Researcher: The target is a bacterial DUF7668 domain-containing protein: MIESTVRHIYSLLQSQHYEAVEKLTNGIRLSADEIEEAITDYGCRLVPYPDSVELDIVEVTGSTPKEWSVVAPVFTVEEGLSDLSIELSLVDNGQEIYRSELDNIRVR

The starting nanobody, numbered sequentially along its chain, is: QLQLVESGGGLVQAGGSMRLSCAASGTIIKYAIGWHRQAPGKQRELVAKIGRKFTRYDDSVKGRFTISRDNTKNTVYLQMNSLKVEDTAVYYCAARAFTDIDLEYWGQGTQVTVSS

Modeller: All structures and binding changes here are computed, with no measurement to confirm them.

Researcher: The binder's F54, in CDR2, rests against the target's helical D33 and E37. Following F54→R, how does binding compare with the starting design?

Modeller: It is predicted to be worse, so F54 stays. No reliable pose emerges, but opposite charge alone seems a poor substitute for the ring on this acidic helix.

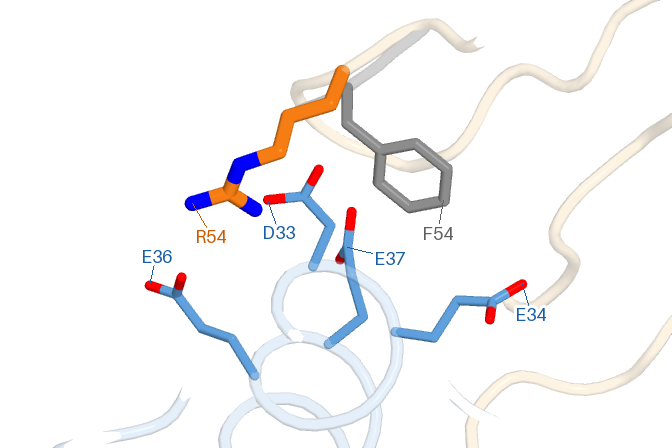
F54→R laid onto the earlier pose, with the old side chain gray, the new one orange, and target D33, E34, E36 and E37 blue. The close-ups each come from a single predicted structure, whose polar contacts are dashed; the text follows the consensus of the predictions, so the two can differ.

Researcher: In CDR3, F98 lies against target E37. Does F98→I bring stronger binding?

Modeller: Yes, stronger binding is predicted, and I98 is kept. It touches target E37 and A38, although the binder's R52 loses its salt bridge and a hydrogen bond to E37. The compact, branched side chain may fit the helix better.

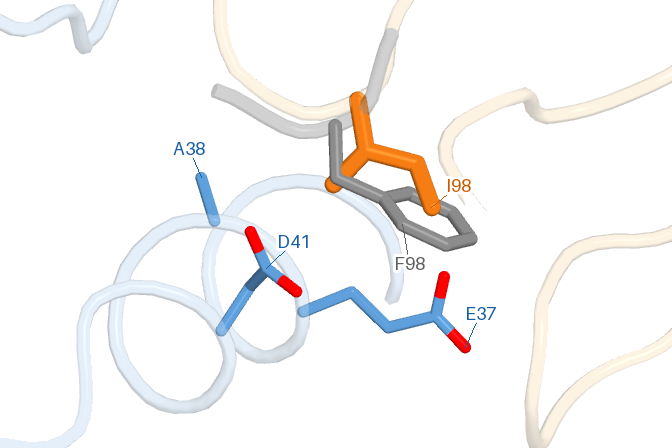
F98→I beside target E37, A38 and D41.

Researcher: CDR3's I101 sits against the target's loop residues R29 and L30, and its backbone hydrogen-bonds to target N104. Is binding impaired by I101→L?

Modeller: Yes, severely in the prediction, with no dependable pose. Leucine is similarly hydrophobic, so the position of the branch probably matters.

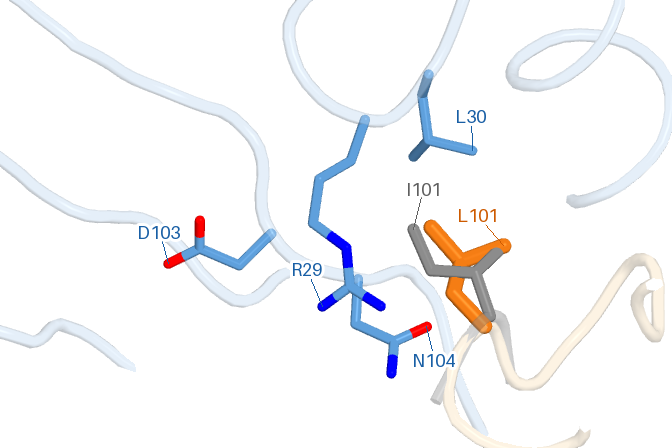
I101→L near target R29, L30, D103 and N104.

Researcher: The binder's F54 now covers target D33, E34 and E37. Should F54→H bind worse than the best design so far?

Modeller: Yes, it is expected to bind far worse. Its placement is uncertain, but histidine's ring may be too small and polar for that surface.

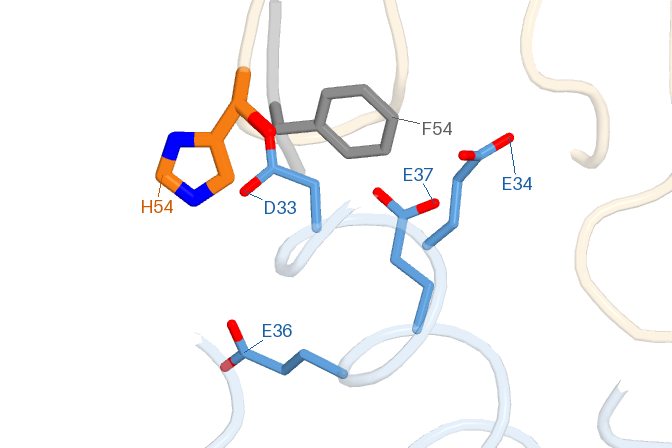
F54→H with target D33, E34, E36 and E37.

Researcher: Where does F54→W land, replacing the same ring over the same patch?

Modeller: On par in predicted binding, so F54 remains. Tryptophan keeps the packing and hydrogen-bonds to target E37, while the binder's K53 loses its backbone bond to that residue. The gain and loss may cancel.

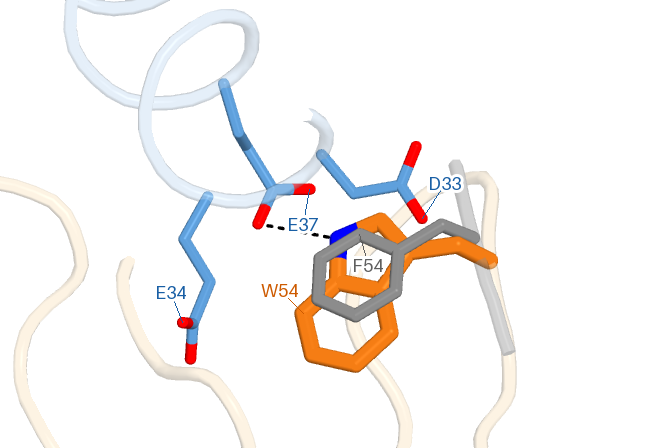
F54→W beside target D33, E34 and E37.

Researcher: Back at the binder's I101, against target R29 and L30, how does I101→Q look?

Modeller: Poor; modelled binding deteriorates sharply, and the candidate has no trustworthy pose. A polar amide presumably cannot replace isoleucine's nonpolar contact.

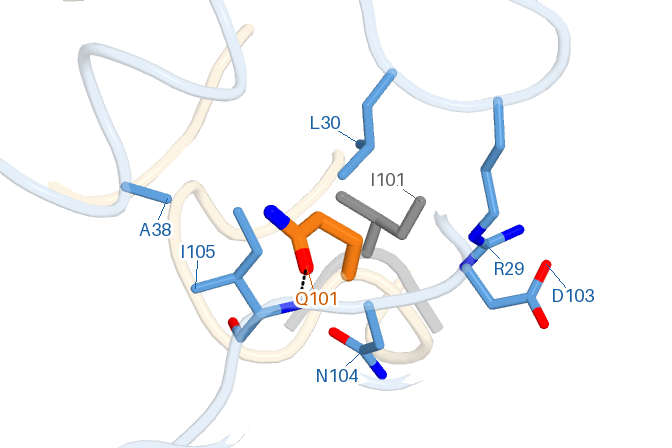
I101→Q among target R29, L30, A38 and N104.

Researcher: Following I101→N, which puts a shorter amide at that loop contact, how does the binder compare?

Modeller: It is predicted to bind far worse than the best design so far. Its contacts are unresolved, but shortening the amide apparently fails to restore the fit.

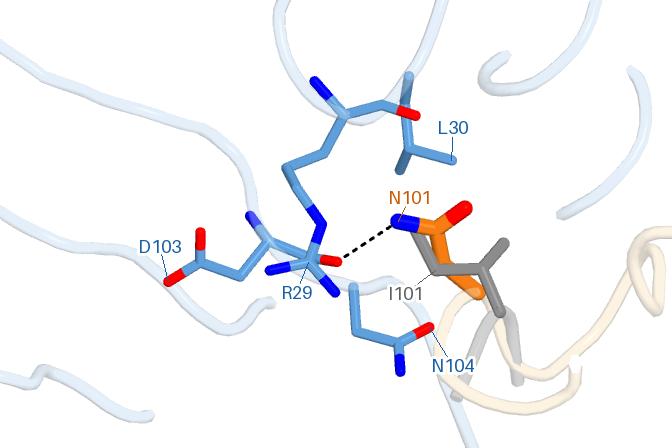
I101→N near target R29, L30, D103 and N104.

Researcher: T99 in CDR3 leans on target D41. Does T99→E strengthen binding?

Modeller: No, computed binding weakens greatly, with no settled pose. Glutamate may crowd the site and be repelled by D41.

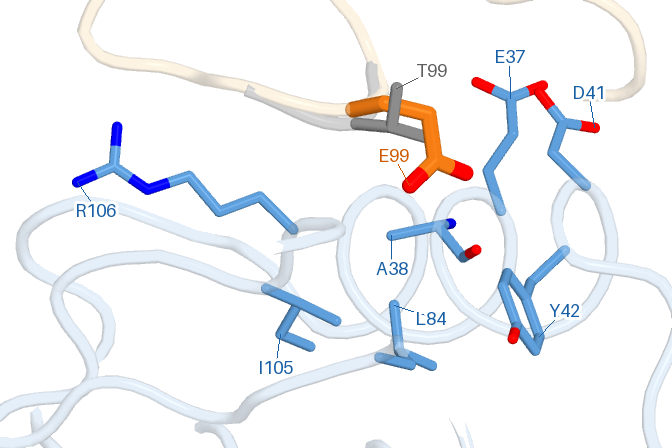
T99→E among target E37, A38, D41, I105 and R106.

Researcher: G51 in CDR2 only grazes target E37. Is binding impaired by G51→D?

Modeller: Yes, heavily, according to the prediction. The pose is unclear, but aspartate probably adds unwelcome bulk and negative charge beside the acidic helix.

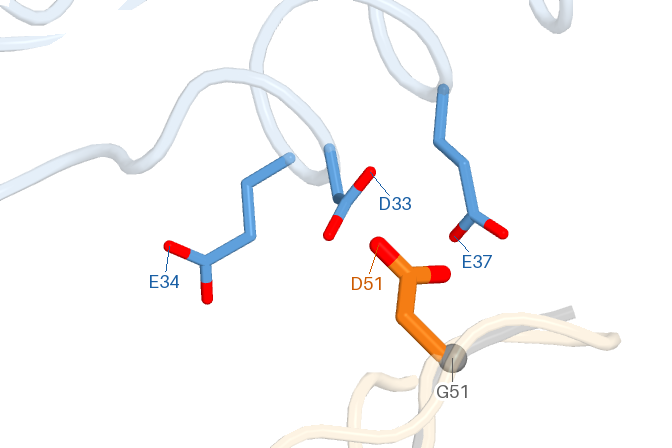
G51→D laid onto the earlier pose, near target D33, E34 and E37.

Researcher: CDR2's R52 forms a salt bridge with target D41, and its backbone hydrogen-bonds to target E37. Should R52→K bind worse?

Modeller: No, it is expected to bind better, and K52 carries forward. Lysine keeps both interactions and also lies against E37, perhaps because its slimmer tip allows a closer fit.

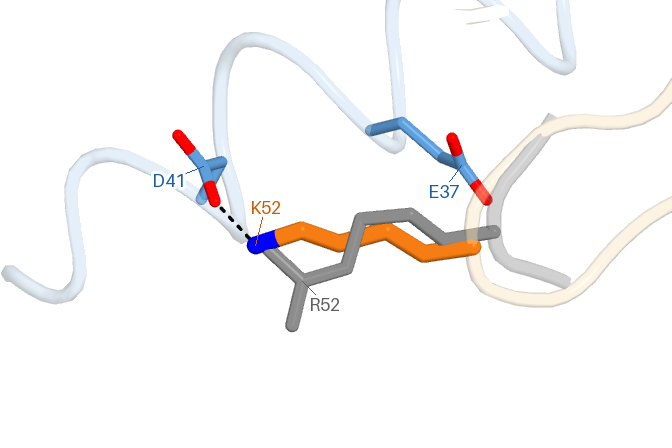
R52→K beside target E37 and D41.

Researcher: Where does I101→S land, replacing the side chain against target R29 and L30?

Modeller: Far below the best design so far in predicted binding, without a credible pose. Serine is probably too small and polar to fill that space.

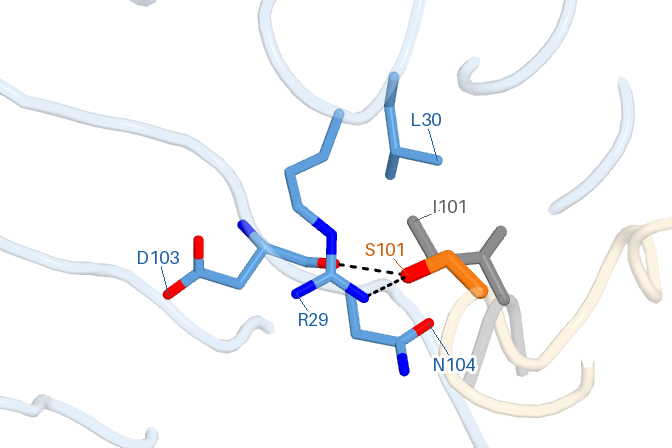
I101→S near target R29, L30, D103 and N104.

Researcher: A32 in CDR1 makes no consistent contact with the target. How does A32→F look?

Modeller: Promising: modelled binding improves, and F32 is kept. The ring meets target E34 and E37, likely filling a gap. Binder K49 and I98 gain packing on target E34 and D41, respectively. That seems to outweigh losses elsewhere, including binder R96's salt bridge to E34.

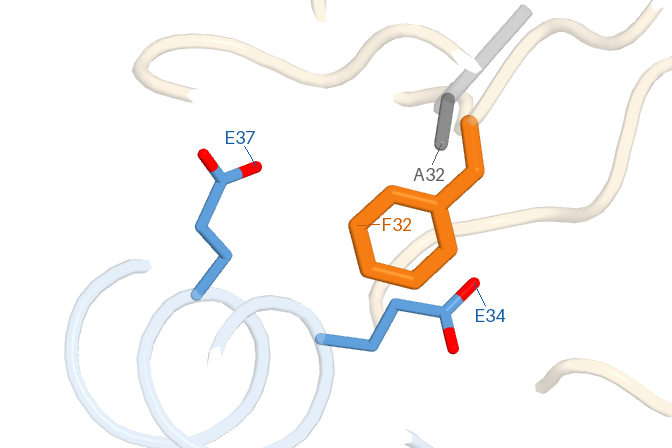
A32→F beside target E34 and E37.

Researcher: The binder's T99 still leans on target D41. Following T99→S, how does binding compare?

Modeller: It is predicted to be better, so S99 stays. Serine only brushes target D41, I105, R106 and V107. Binder I101 gains packing on target N104, and binder R96 no longer sits close to the like-charged target R29, though binder I98 leaves target E37. Dropping the methyl may let CDR3 settle.

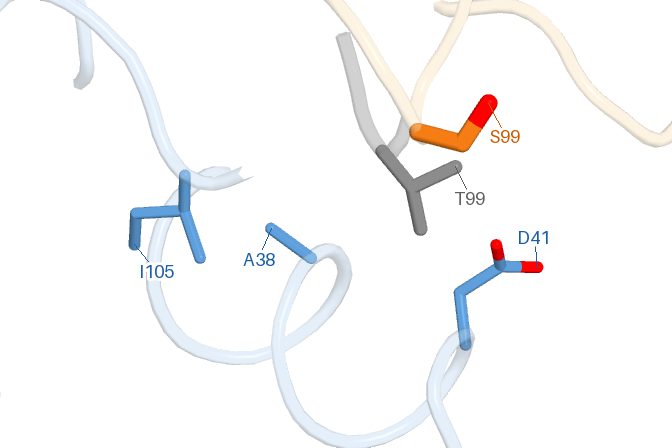
T99→S near target A38, D41 and I105.

Researcher: With those mutations in place, binder F54 covers target D33, E34 and E37. Does F54→R bring stronger binding here?

Modeller: No, predicted binding weakens greatly. Arginine forms salt bridges with target D33 and E36 but packs against D33 alone. The charge pairs apparently cannot repay the lost coverage.

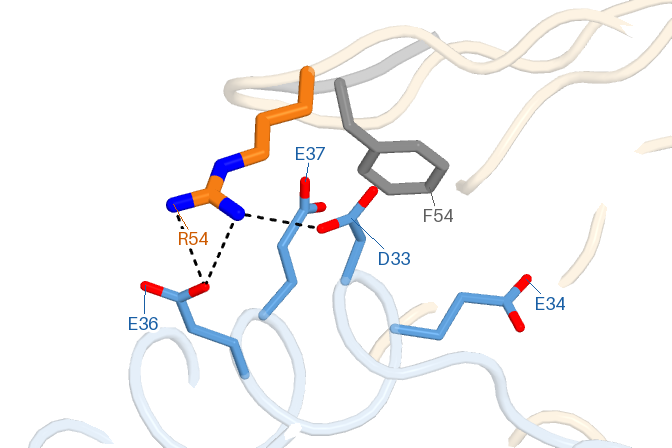
F54→R with target D33, E34, E36 and E37.

Researcher: Is binding impaired by F54→Y, which adds a hydroxyl to the ring on that patch?

Modeller: Yes, it is predicted to suffer. Tyrosine keeps the packing and hydrogen-bonds to target E34, so the contacts don't explain the loss.

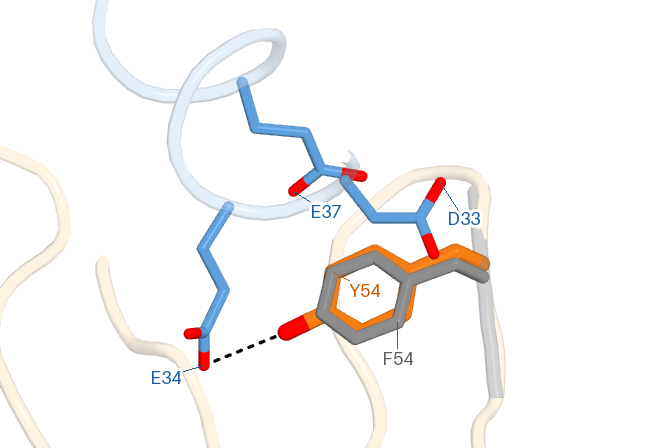
F54→Y beside target D33, E34 and E37.

Researcher: CDR3's D100 hydrogen-bonds to target N104 and lies against target R106, forming a salt bridge. Should D100→N bind worse?

Modeller: No, about the same is expected, and D100 remains. Asparagine keeps the hydrogen bond and packing, but neither it nor binder D102 forms a salt bridge with R106. A new backbone hydrogen bond between binder S99 and target V107 may compensate.

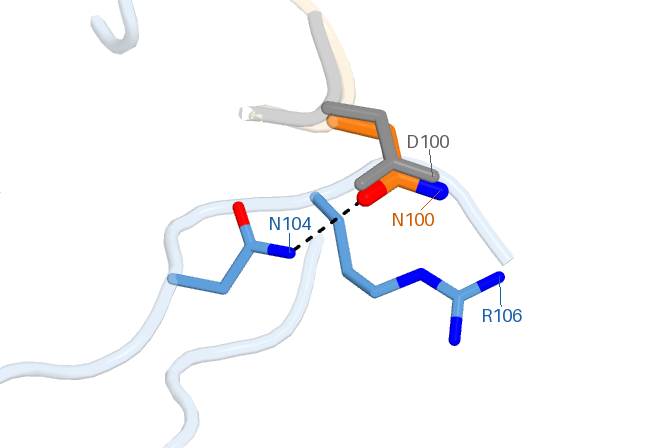
D100→N beside target N104 and R106.

Researcher: K53 in CDR2 hydrogen-bonds through its backbone to target E37. Where does K53→R land?

Modeller: On par in computed binding, so K53 stays. Arginine keeps that bond and adds one to target T40, which seems to contribute little.

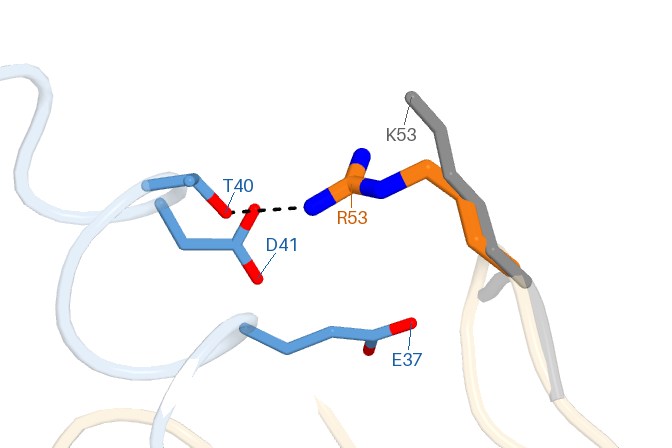
K53→R near target E37, T40 and D41.

Researcher: How does F54→N look, replacing the ring over target D33, E34 and E37?

Modeller: Poor; predicted binding falls steeply. Asparagine touches D33 and hydrogen-bonds to E37, while binder K52 and I101 lose some packing. It probably covers too little of the helix.

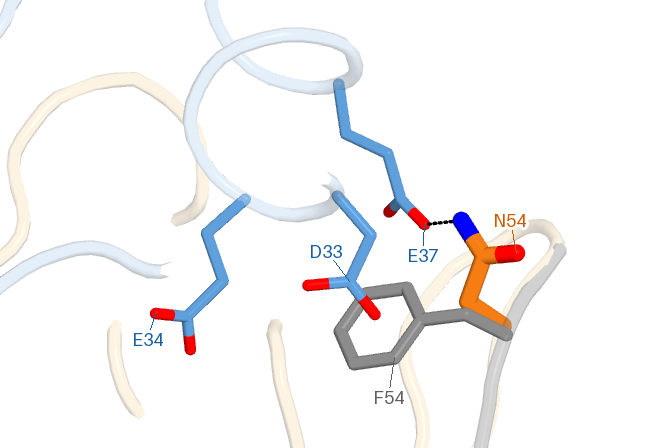
F54→N beside target D33, E34 and E37.

Researcher: Which candidate is best overall?

Modeller: The one carrying A32→F, R52→K, F98→I and T99→S, predicted to bind far better than the start: QLQLVESGGGLVQAGGSMRLSCAASGTIIKYFIGWHRQAPGKQRELVAKIGKKFTRYDDSVKGRFTISRDNTKNTVYLQMNSLKVEDTAVYYCAARAISDIDLEYWGQGTQVTVSS

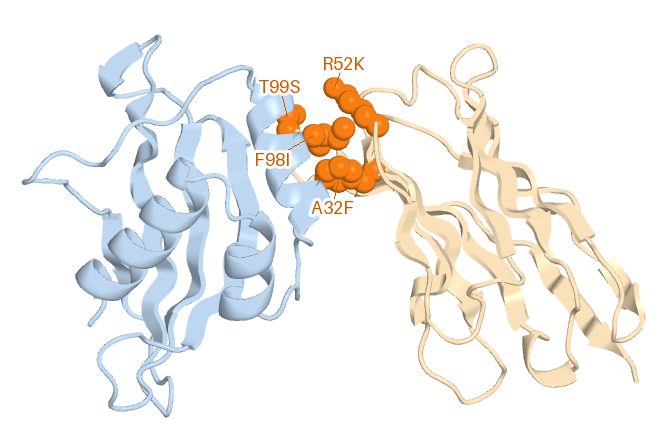
The final complex, with the target pale blue, the binder pale orange and the mutated side chains as orange spheres.

Researcher: What does this target want from a binder?

Modeller: Along its acidic helix, the predictions favor nonpolar packing from binder F32, F54 and I98, flanked by salt bridges from K30, K49 and K52. At position 54 they prefer a large, mostly nonpolar ring, phenylalanine or tryptophan. In CDR3, they favor isoleucine at 101 against the target's loop, a small serine at 99, and aspartate or asparagine at 100 facing its strand. They disfavor acids at binder positions 51 and 99, leucine or polar residues at 101, and arginine, asparagine, histidine or tyrosine at 54, even where these add salt bridges or hydrogen bonds.